The target is UPF0102 protein EZJ44_01970, from Actinomycetaceae.

Target sequence: MSNESYFVETPLVDELLRCSRQDLGRWGEACARRYLENHDFVVYESNWRTRGGELDVIGYDPKREAIVAVEVKTRRRIGAGRPEEAITPAKLQRLRALLVQWVLNSGLHPNKLAIDSVGVHVQTHGYTLQHIKDIV

Starting binder: SRMEELEEAYKAGDKEALEKLLRKNAELIAKYKTEGLSPEEKEKAIQEEMKFLLALVKRKVAAQ

In silico complex, binder last:
Amino acid sequence: MSNESYFVETPLVDELLRCSRQDLGRWGEACARRYLENHDFVVYESNWRTRGGELDVIGYDPKREAIVAVEVKTRRRIGAGRPEEAITPAKLQRLRALLVQWVLNSGLHPNKLAIDSVGVHVQTHGYTLQHIKDIV
Amino acid sequence: SRMEELEEAYKAGDKEALEKLLRKNAELIAKYKTEGLSPEEKEKAIQEEMKFLLALVKRKVAAQ
């Protein structure tokens, strides 16, 4: 498991703090996708949906030789009090089941499968992006 | 697709075909984490993956 983090200034903070949760989520997924592509990921699909659930991003990381499902969480800071929620073991199992389903429909021959998370945290002068690899 | 083959074998009730497909696909998706294991540990890991795939197939078929 590894963790990479960086901060980005943006003129959009006021709008991000006020927008709907849906708009914030879409923006956060766009941030995650840009980050991943800038770090050599090949994105295969975004927002893949089935009756059993959805995967935010499915891609390939050549450094790990892995097909990866990336869970994206976008949050606005709410004063003191709320820690960022971890992905539960039950959710990890569901994400892995969805990733396996996608792979078995794809015709690809995976070397490795992985679940990652990307957290995007809006703050007063920009946002942070945290990529946690191999959550398992 | 590989997923369709599993679903078809499951719906047909063909237990021999289903078991062969479960093993083949379990080995495909889990081989990277079984390298370096003893033969006994590897078989246990493959059996666990087969159980996982069977549950996935059951849910996929039930959702149709």
């Amino acid at each position: 498991m590894s963790n990479e983090s960086y901060f980005v200034e943006t003129p959009l903070v006021d709008e991000l703090l006020r927008c709907s949760r849906q708009d914030l989520g879409r923006w956060g997924e766009a941030c995650a996708r840009r980050y991943l592509e800038n770090h050599d990921f090949v994105v295969y699909e975004s927002n893949w949906r089935t009756r059993g659930g959805e995967l935010d991003v499915i891609g390939y990381d050549p450094k790990r030789e892995a097909i990866v499902a990336v869970e994206v969480k976008t949050r606005r800071r709410i004063g003191a009090g709320r820690p960022e929620e971890a992905i539960t073991p039950a959710k990890l199992q569901r994400l892995r089941a969805l990733l396996v389903q996608w792979v078995l429909n794809s015709g690809l021959h995976p070397n490795k499968l992985a679940i990652d998370s990307v957290g995007v945290h809006v703050q007063t002068h920009g946002y942070t992006l945290q990529h946690i690899k191999d959550i398992v | 697709s590989r997923m369709e083959e599993l679903e078809e074998a499951y719906k047909a009730g063909d237990k021999e075909a289903l078991e062969k497909l479960l093993r083949k696909n379990a080995e495909l998706i889990a081989k990277y984490k079984t390298e370096g294991l003893s033969p006994e540990e590897k078989e246990k890991a493959i059996q666990e993956e087969m159980k996982f795939l069977l549950a996935l197939v059951k849910r996929k078929v039930a959702a149709q």

The site spans a target helix, from Arg96 to Asn105, the following loop and strand through Leu113, and Arg51 on another loop. The binder is a 64-residue miniprotein with three helices. No binder here has been made or tested; all structures and outcomes are computed. Each variant is built from, and compared with, the best design so far, called the reference.

## Lys33 to Glu

Q: Binder Lys33, in helix 2, lies near target Arg96. Is changing it to Glu worthwhile?

A: Probably, yes. A gain in binding is predicted, and this becomes the reference. Glu33 has no lasting target contact, so the likely benefit is relief of repulsion between positive charges. Binder Ile29 also gains contact with target Leu104.

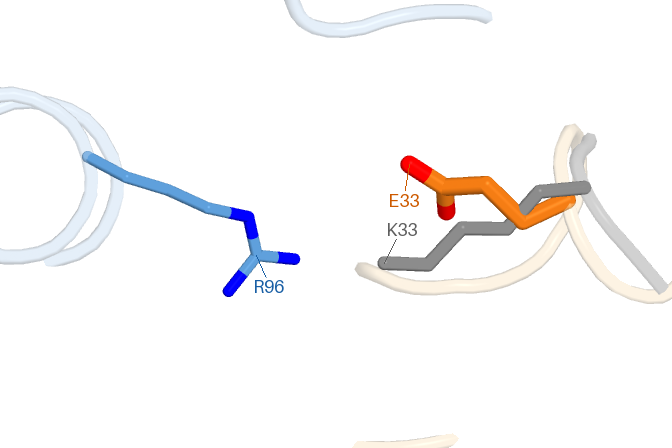
Lys33 to Glu, with the old side chain gray, the new one orange and target Arg96 blue. The close-ups each come from a single predicted structure, whose polar contacts are dashed; the description keeps to bonds found in a majority of the models.

## Leu6 to Val

Q: Binder Leu6, in helix 1, grazes target Leu104. Would a Val variant be preferred?

A: No, the reference is predicted to bind far better. The variant cannot be placed reliably on the target. Shorter, β-branched Val may support helix 1 less well.

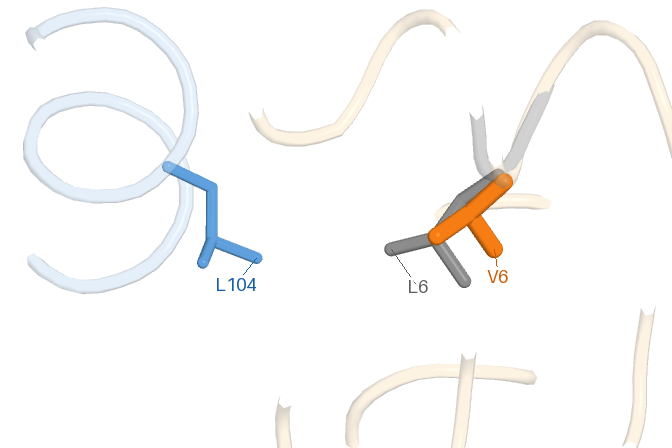
Leu6 to Val, overlaid on the reference pose beside target Leu104.

## Leu37 to Met

Q: Binder Leu37 sits in a loop, without lasting target contact. Does binding rise with Met?

A: No, it is predicted to fall. Met37 does not engage the target either, so the contacts leave this loss unexplained.

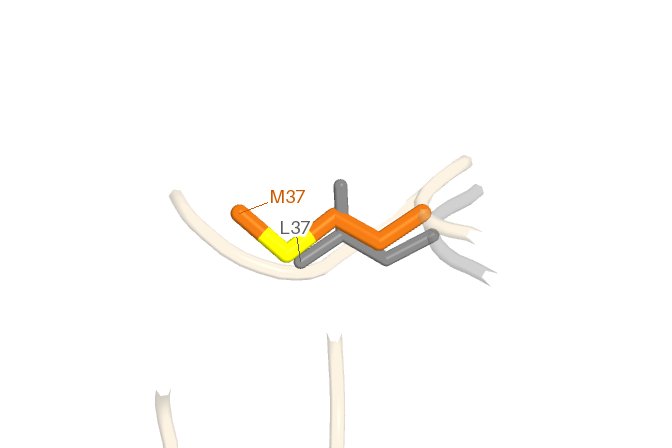
Leu37 to Met, with no target residue close enough to show.

## Leu56 to Met

Q: Binder Leu56, in helix 3, rests against target Gln101. Is Met worth trying?

A: Probably not; predicted binding drops sharply. No dependable bound arrangement emerges. Flexible, unbranched Met may fit the target helix less snugly than Leu.

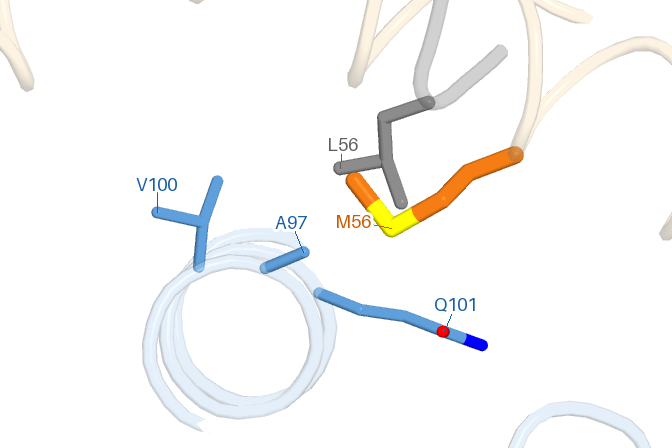
Leu56 to Met, with target Ala97, Val100 and Gln101.

## Leu56 to Tyr

Q: Would Tyr be preferred over binder Leu56 for the contact with target Gln101?

A: No, the reference is expected to bind much better. The variant's placement is uncertain, perhaps because a bulky aromatic ring crowds the target helix.

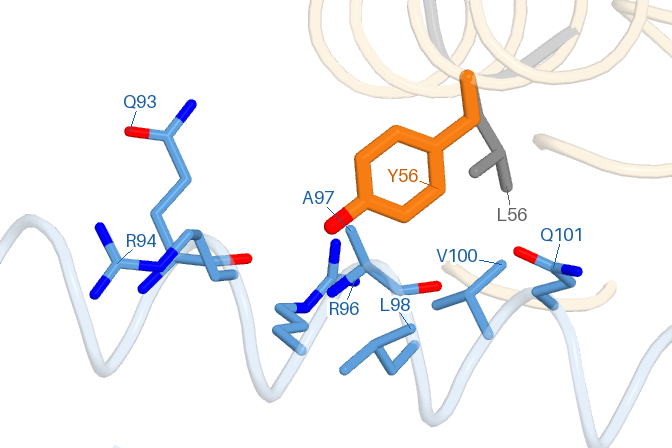
Leu56 to Tyr, overlaid on the reference pose near target residues including Ala97, Val100 and Gln101.

## Tyr32 to Gln

Q: Binder Tyr32, in helix 2, lies against target Lys112. Does Gln increase binding?

A: No, computed binding falls steeply, and no convincing complex forms. Gln probably cannot replace the broad surface that the ring offers to the lysine's hydrocarbon stem.

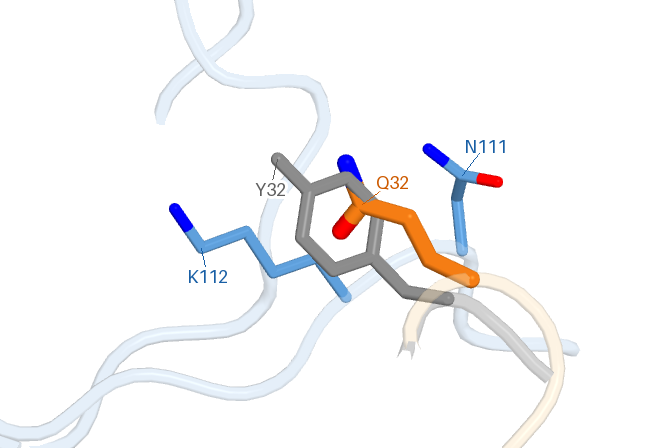
Tyr32 to Gln, with target Asn111 and Lys112.

## Glu49 to Gln

Q: Binder Glu49, in helix 3, forms a salt bridge with target Arg96. Is a substitution to Gln worthwhile?

A: Probably, yes. Predicted binding improves, and Gln49 joins Glu33 in the reference. Gln49 hydrogen-bonds to Arg96, while binder Ile29 loses its contact with target Leu104. A neutral amide may keep a polar link while costing less to pull out of water.

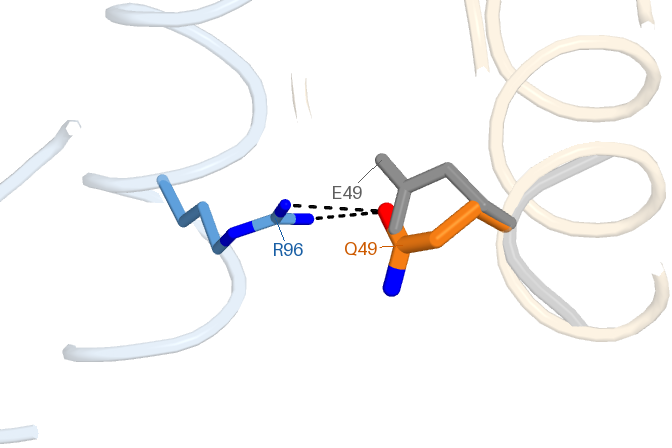
Glu49 to Gln, with target Arg96.

## Arg2 to Lys

Q: Binder Arg2, in helix 1, rests on target Leu104 and shares a backbone hydrogen bond with it. It also hydrogen-bonds to target His109 and the Leu108 backbone. Would Lys be preferred?

A: No, predicted binding strongly favors the reference. The variant has no clear docking position. Lys keeps the charge, which suggests that the reach and multiple hydrogen-bond donors of Arg matter.

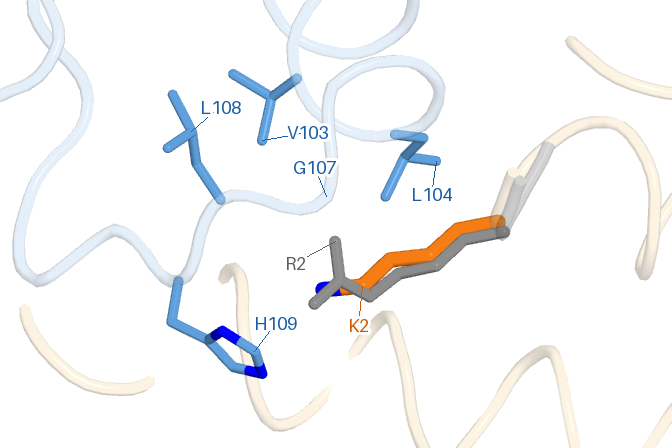
Arg2 to Lys, overlaid on the reference pose near target Leu104, Leu108 and His109.

## Ile46 to Val

Q: Binder Ile46, in helix 3, has no persistent target contact. Does binding rise with Val?

A: No, a large fall is predicted. Val46 also lacks a target partner, but binder Tyr32 loses a backbone hydrogen bond with target Asn111. Trimming the side chain may shift how the binder's helices pack together.

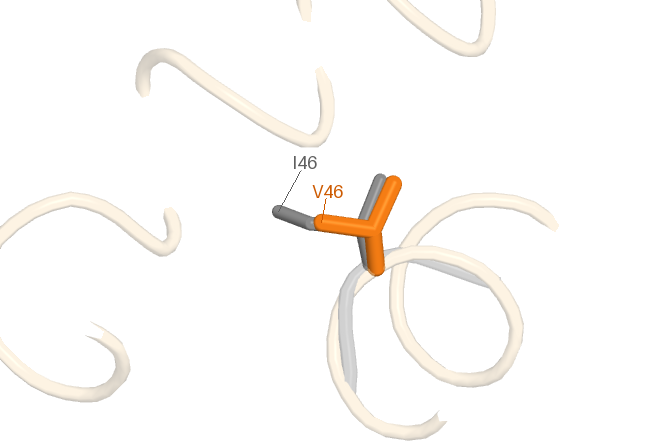
Ile46 to Val, with no target residue near enough to draw.

## Arg2 to Glu

Q: Binder Arg2 engages target Leu104, Leu108 and His109. Is Glu worth trying there?

A: Probably not; binding is expected to weaken greatly. No reliable pose is found. Glu is shorter, and its carboxylate cannot donate hydrogen bonds. As with Lys, losing the guanidinium group is the likely cause.

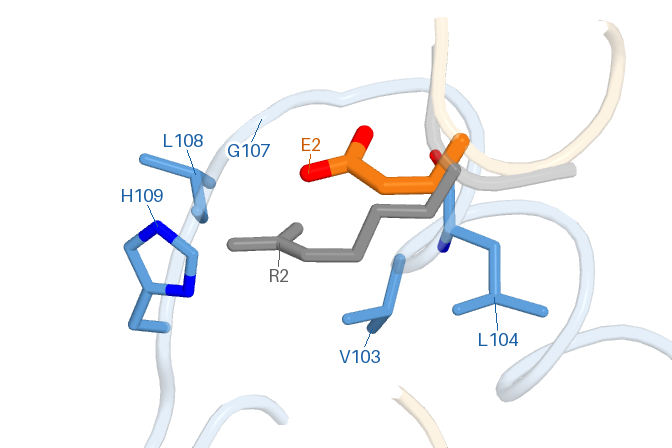
Arg2 to Glu, with target Val103, Leu104, Gly107, Leu108 and His109.

## Met3 to Gly

Q: Binder Met3, in helix 1, nestles against target Leu104 and Asn105, with a backbone hydrogen bond to Leu104. Would a Gly variant be preferred?

A: No, the reference has far better modelled binding. The variant's position is unresolved. Gly removes the packing side chain and probably loosens the start of the helix.

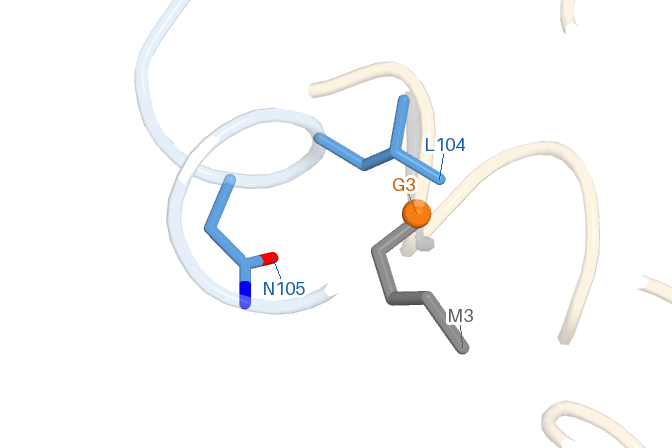
Met3 to Gly, overlaid on the reference pose beside target Leu104 and Asn105.

## Ala45 to Lys

Q: Binder Ala45, in helix 3, makes no sustained target contact. Does Lys increase binding?

A: Yes, predicted binding rises, and Lys45 is carried into the reference. It has no sustained target contact either, so the contacts do not explain the gain.

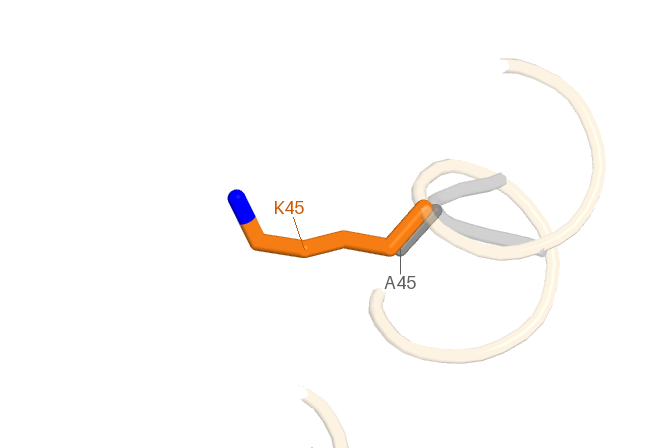
Ala45 to Lys, with no target residue in range.

## Leu56 to Phe

Q: Binder Leu56 still touches target Gln101. Is changing it to Phe worthwhile?

A: Probably not; a large loss of binding is predicted. The binder docks differently, with Phe56 against target Tyr44, Trp102, Ser106 and Leu108. Together with Met and Tyr, this suggests that the original site needs the shape of Leu as well as its hydrophobicity.

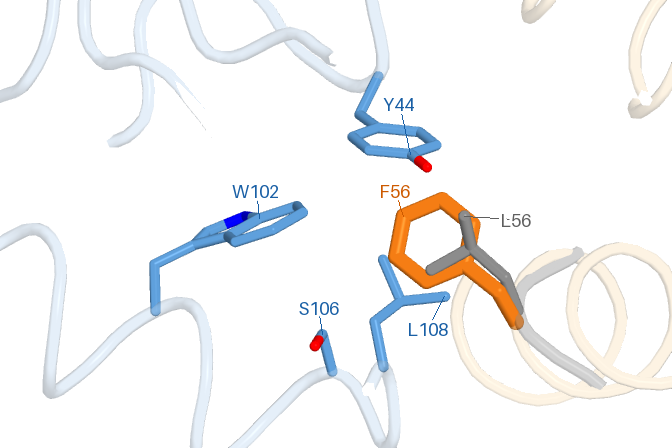
Leu56 to Phe, with the reference binder overlaid on the new pose near target Tyr44, Trp102, Ser106 and Leu108.

## Gln47 to Glu

Q: Binder Gln47, in helix 3, has no regular target partner. Would Glu be preferred?

A: No; neither is predicted to bind appreciably better, so the reference stays. Glu47 also lacks a partner, which may be why its charge is tolerated.

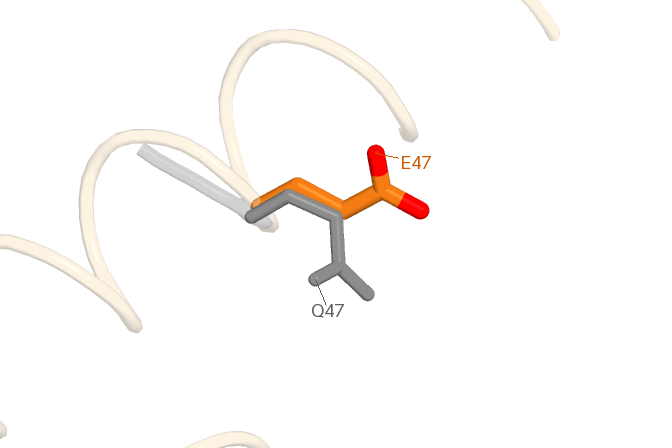
Gln47 to Glu, with no target residue close enough to appear.

## Ser1 to Ile

Q: Binder Ser1, just before helix 1, touches and hydrogen-bonds to target Asn105. Does binding rise with Ile?

A: No, it is predicted to fall sharply, with no trustworthy placement on the target. Ile adds bulk and lacks a hydroxyl, so it probably suits this polar contact poorly.

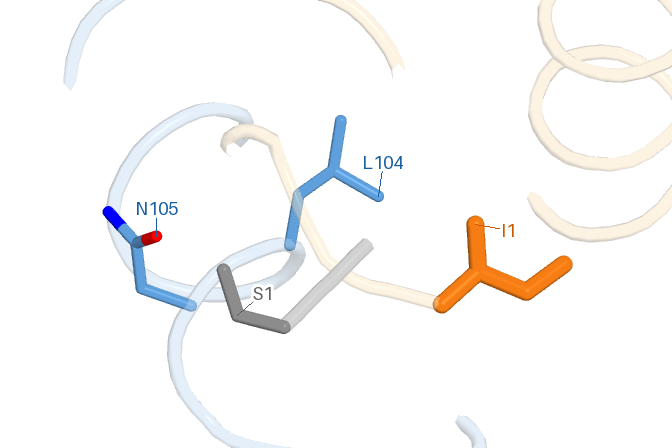
Ser1 to Ile, overlaid on the reference pose beside target Leu104 and Asn105.

## Gln49 to Ile

Q: Binder Gln49 hydrogen-bonds to target Arg96. Is a substitution to Ile worthwhile?

A: Probably not; computed binding is far weaker. The binder adopts a different pose, and Ile49 has no stable target contact. Glu and Gln can both pair with Arg96, so losing that polar link is a plausible cause.

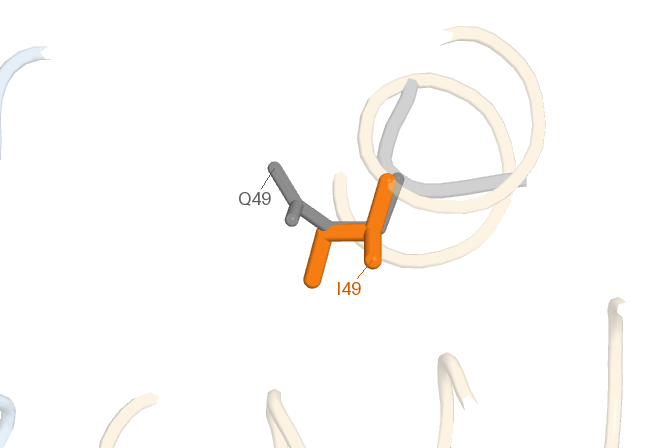
Gln49 to Ile, with the reference binder overlaid on the new pose and no target residue close enough to draw.

## What this target wants

The best design combines Lys33 to Glu, Glu49 to Gln and Ala45 to Lys. It is predicted to bind far better than the starting binder, with a confidently modelled interface.

Final binder: SRMEELEEAYKAGDKEALEKLLRKNAELIAKYETEGLSPEEKEKKIQEQMKFLLALVKRKVAAQ

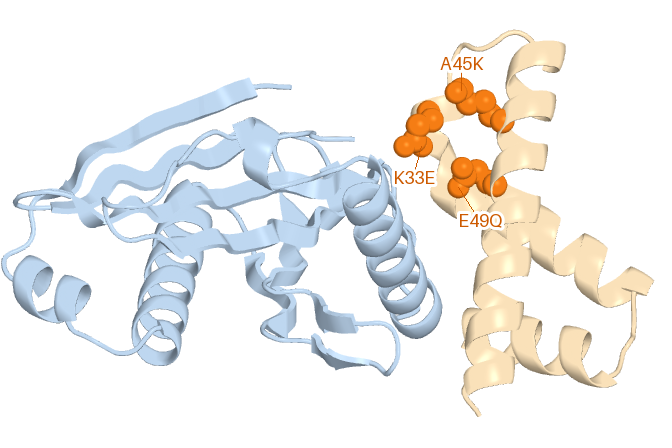
The final complex, with the target pale blue, the binder pale orange and the substituted side chains as orange spheres.

The predictions favor a binder whose first residues grip the end of the target helix and the following loop: small, polar Ser1 at Asn105, Arg2 donating hydrogen bonds around Leu108 and His109, and Met3 covering Leu104 and Asn105. They also favor aromatic Tyr32 against target Lys112, and Leu56, rather than Met, Phe or Tyr, against target Gln101. Binder Asn25, Leu28, Ile29, Phe52, Lys60 and Ala63 complete the interface, though no variant tests them.

Near target Arg96, the predictions prefer Glu to Lys at binder position 33, and neutral, polar Gln to Glu or Ile at 49. Away from the interface, they favor Lys45 and keeping Leu37 and Ile46. They argue against trimming Leu6, and against assuming that a similar side chain is a safe replacement, since Arg2 to Lys and Ile46 to Val both bring large predicted losses.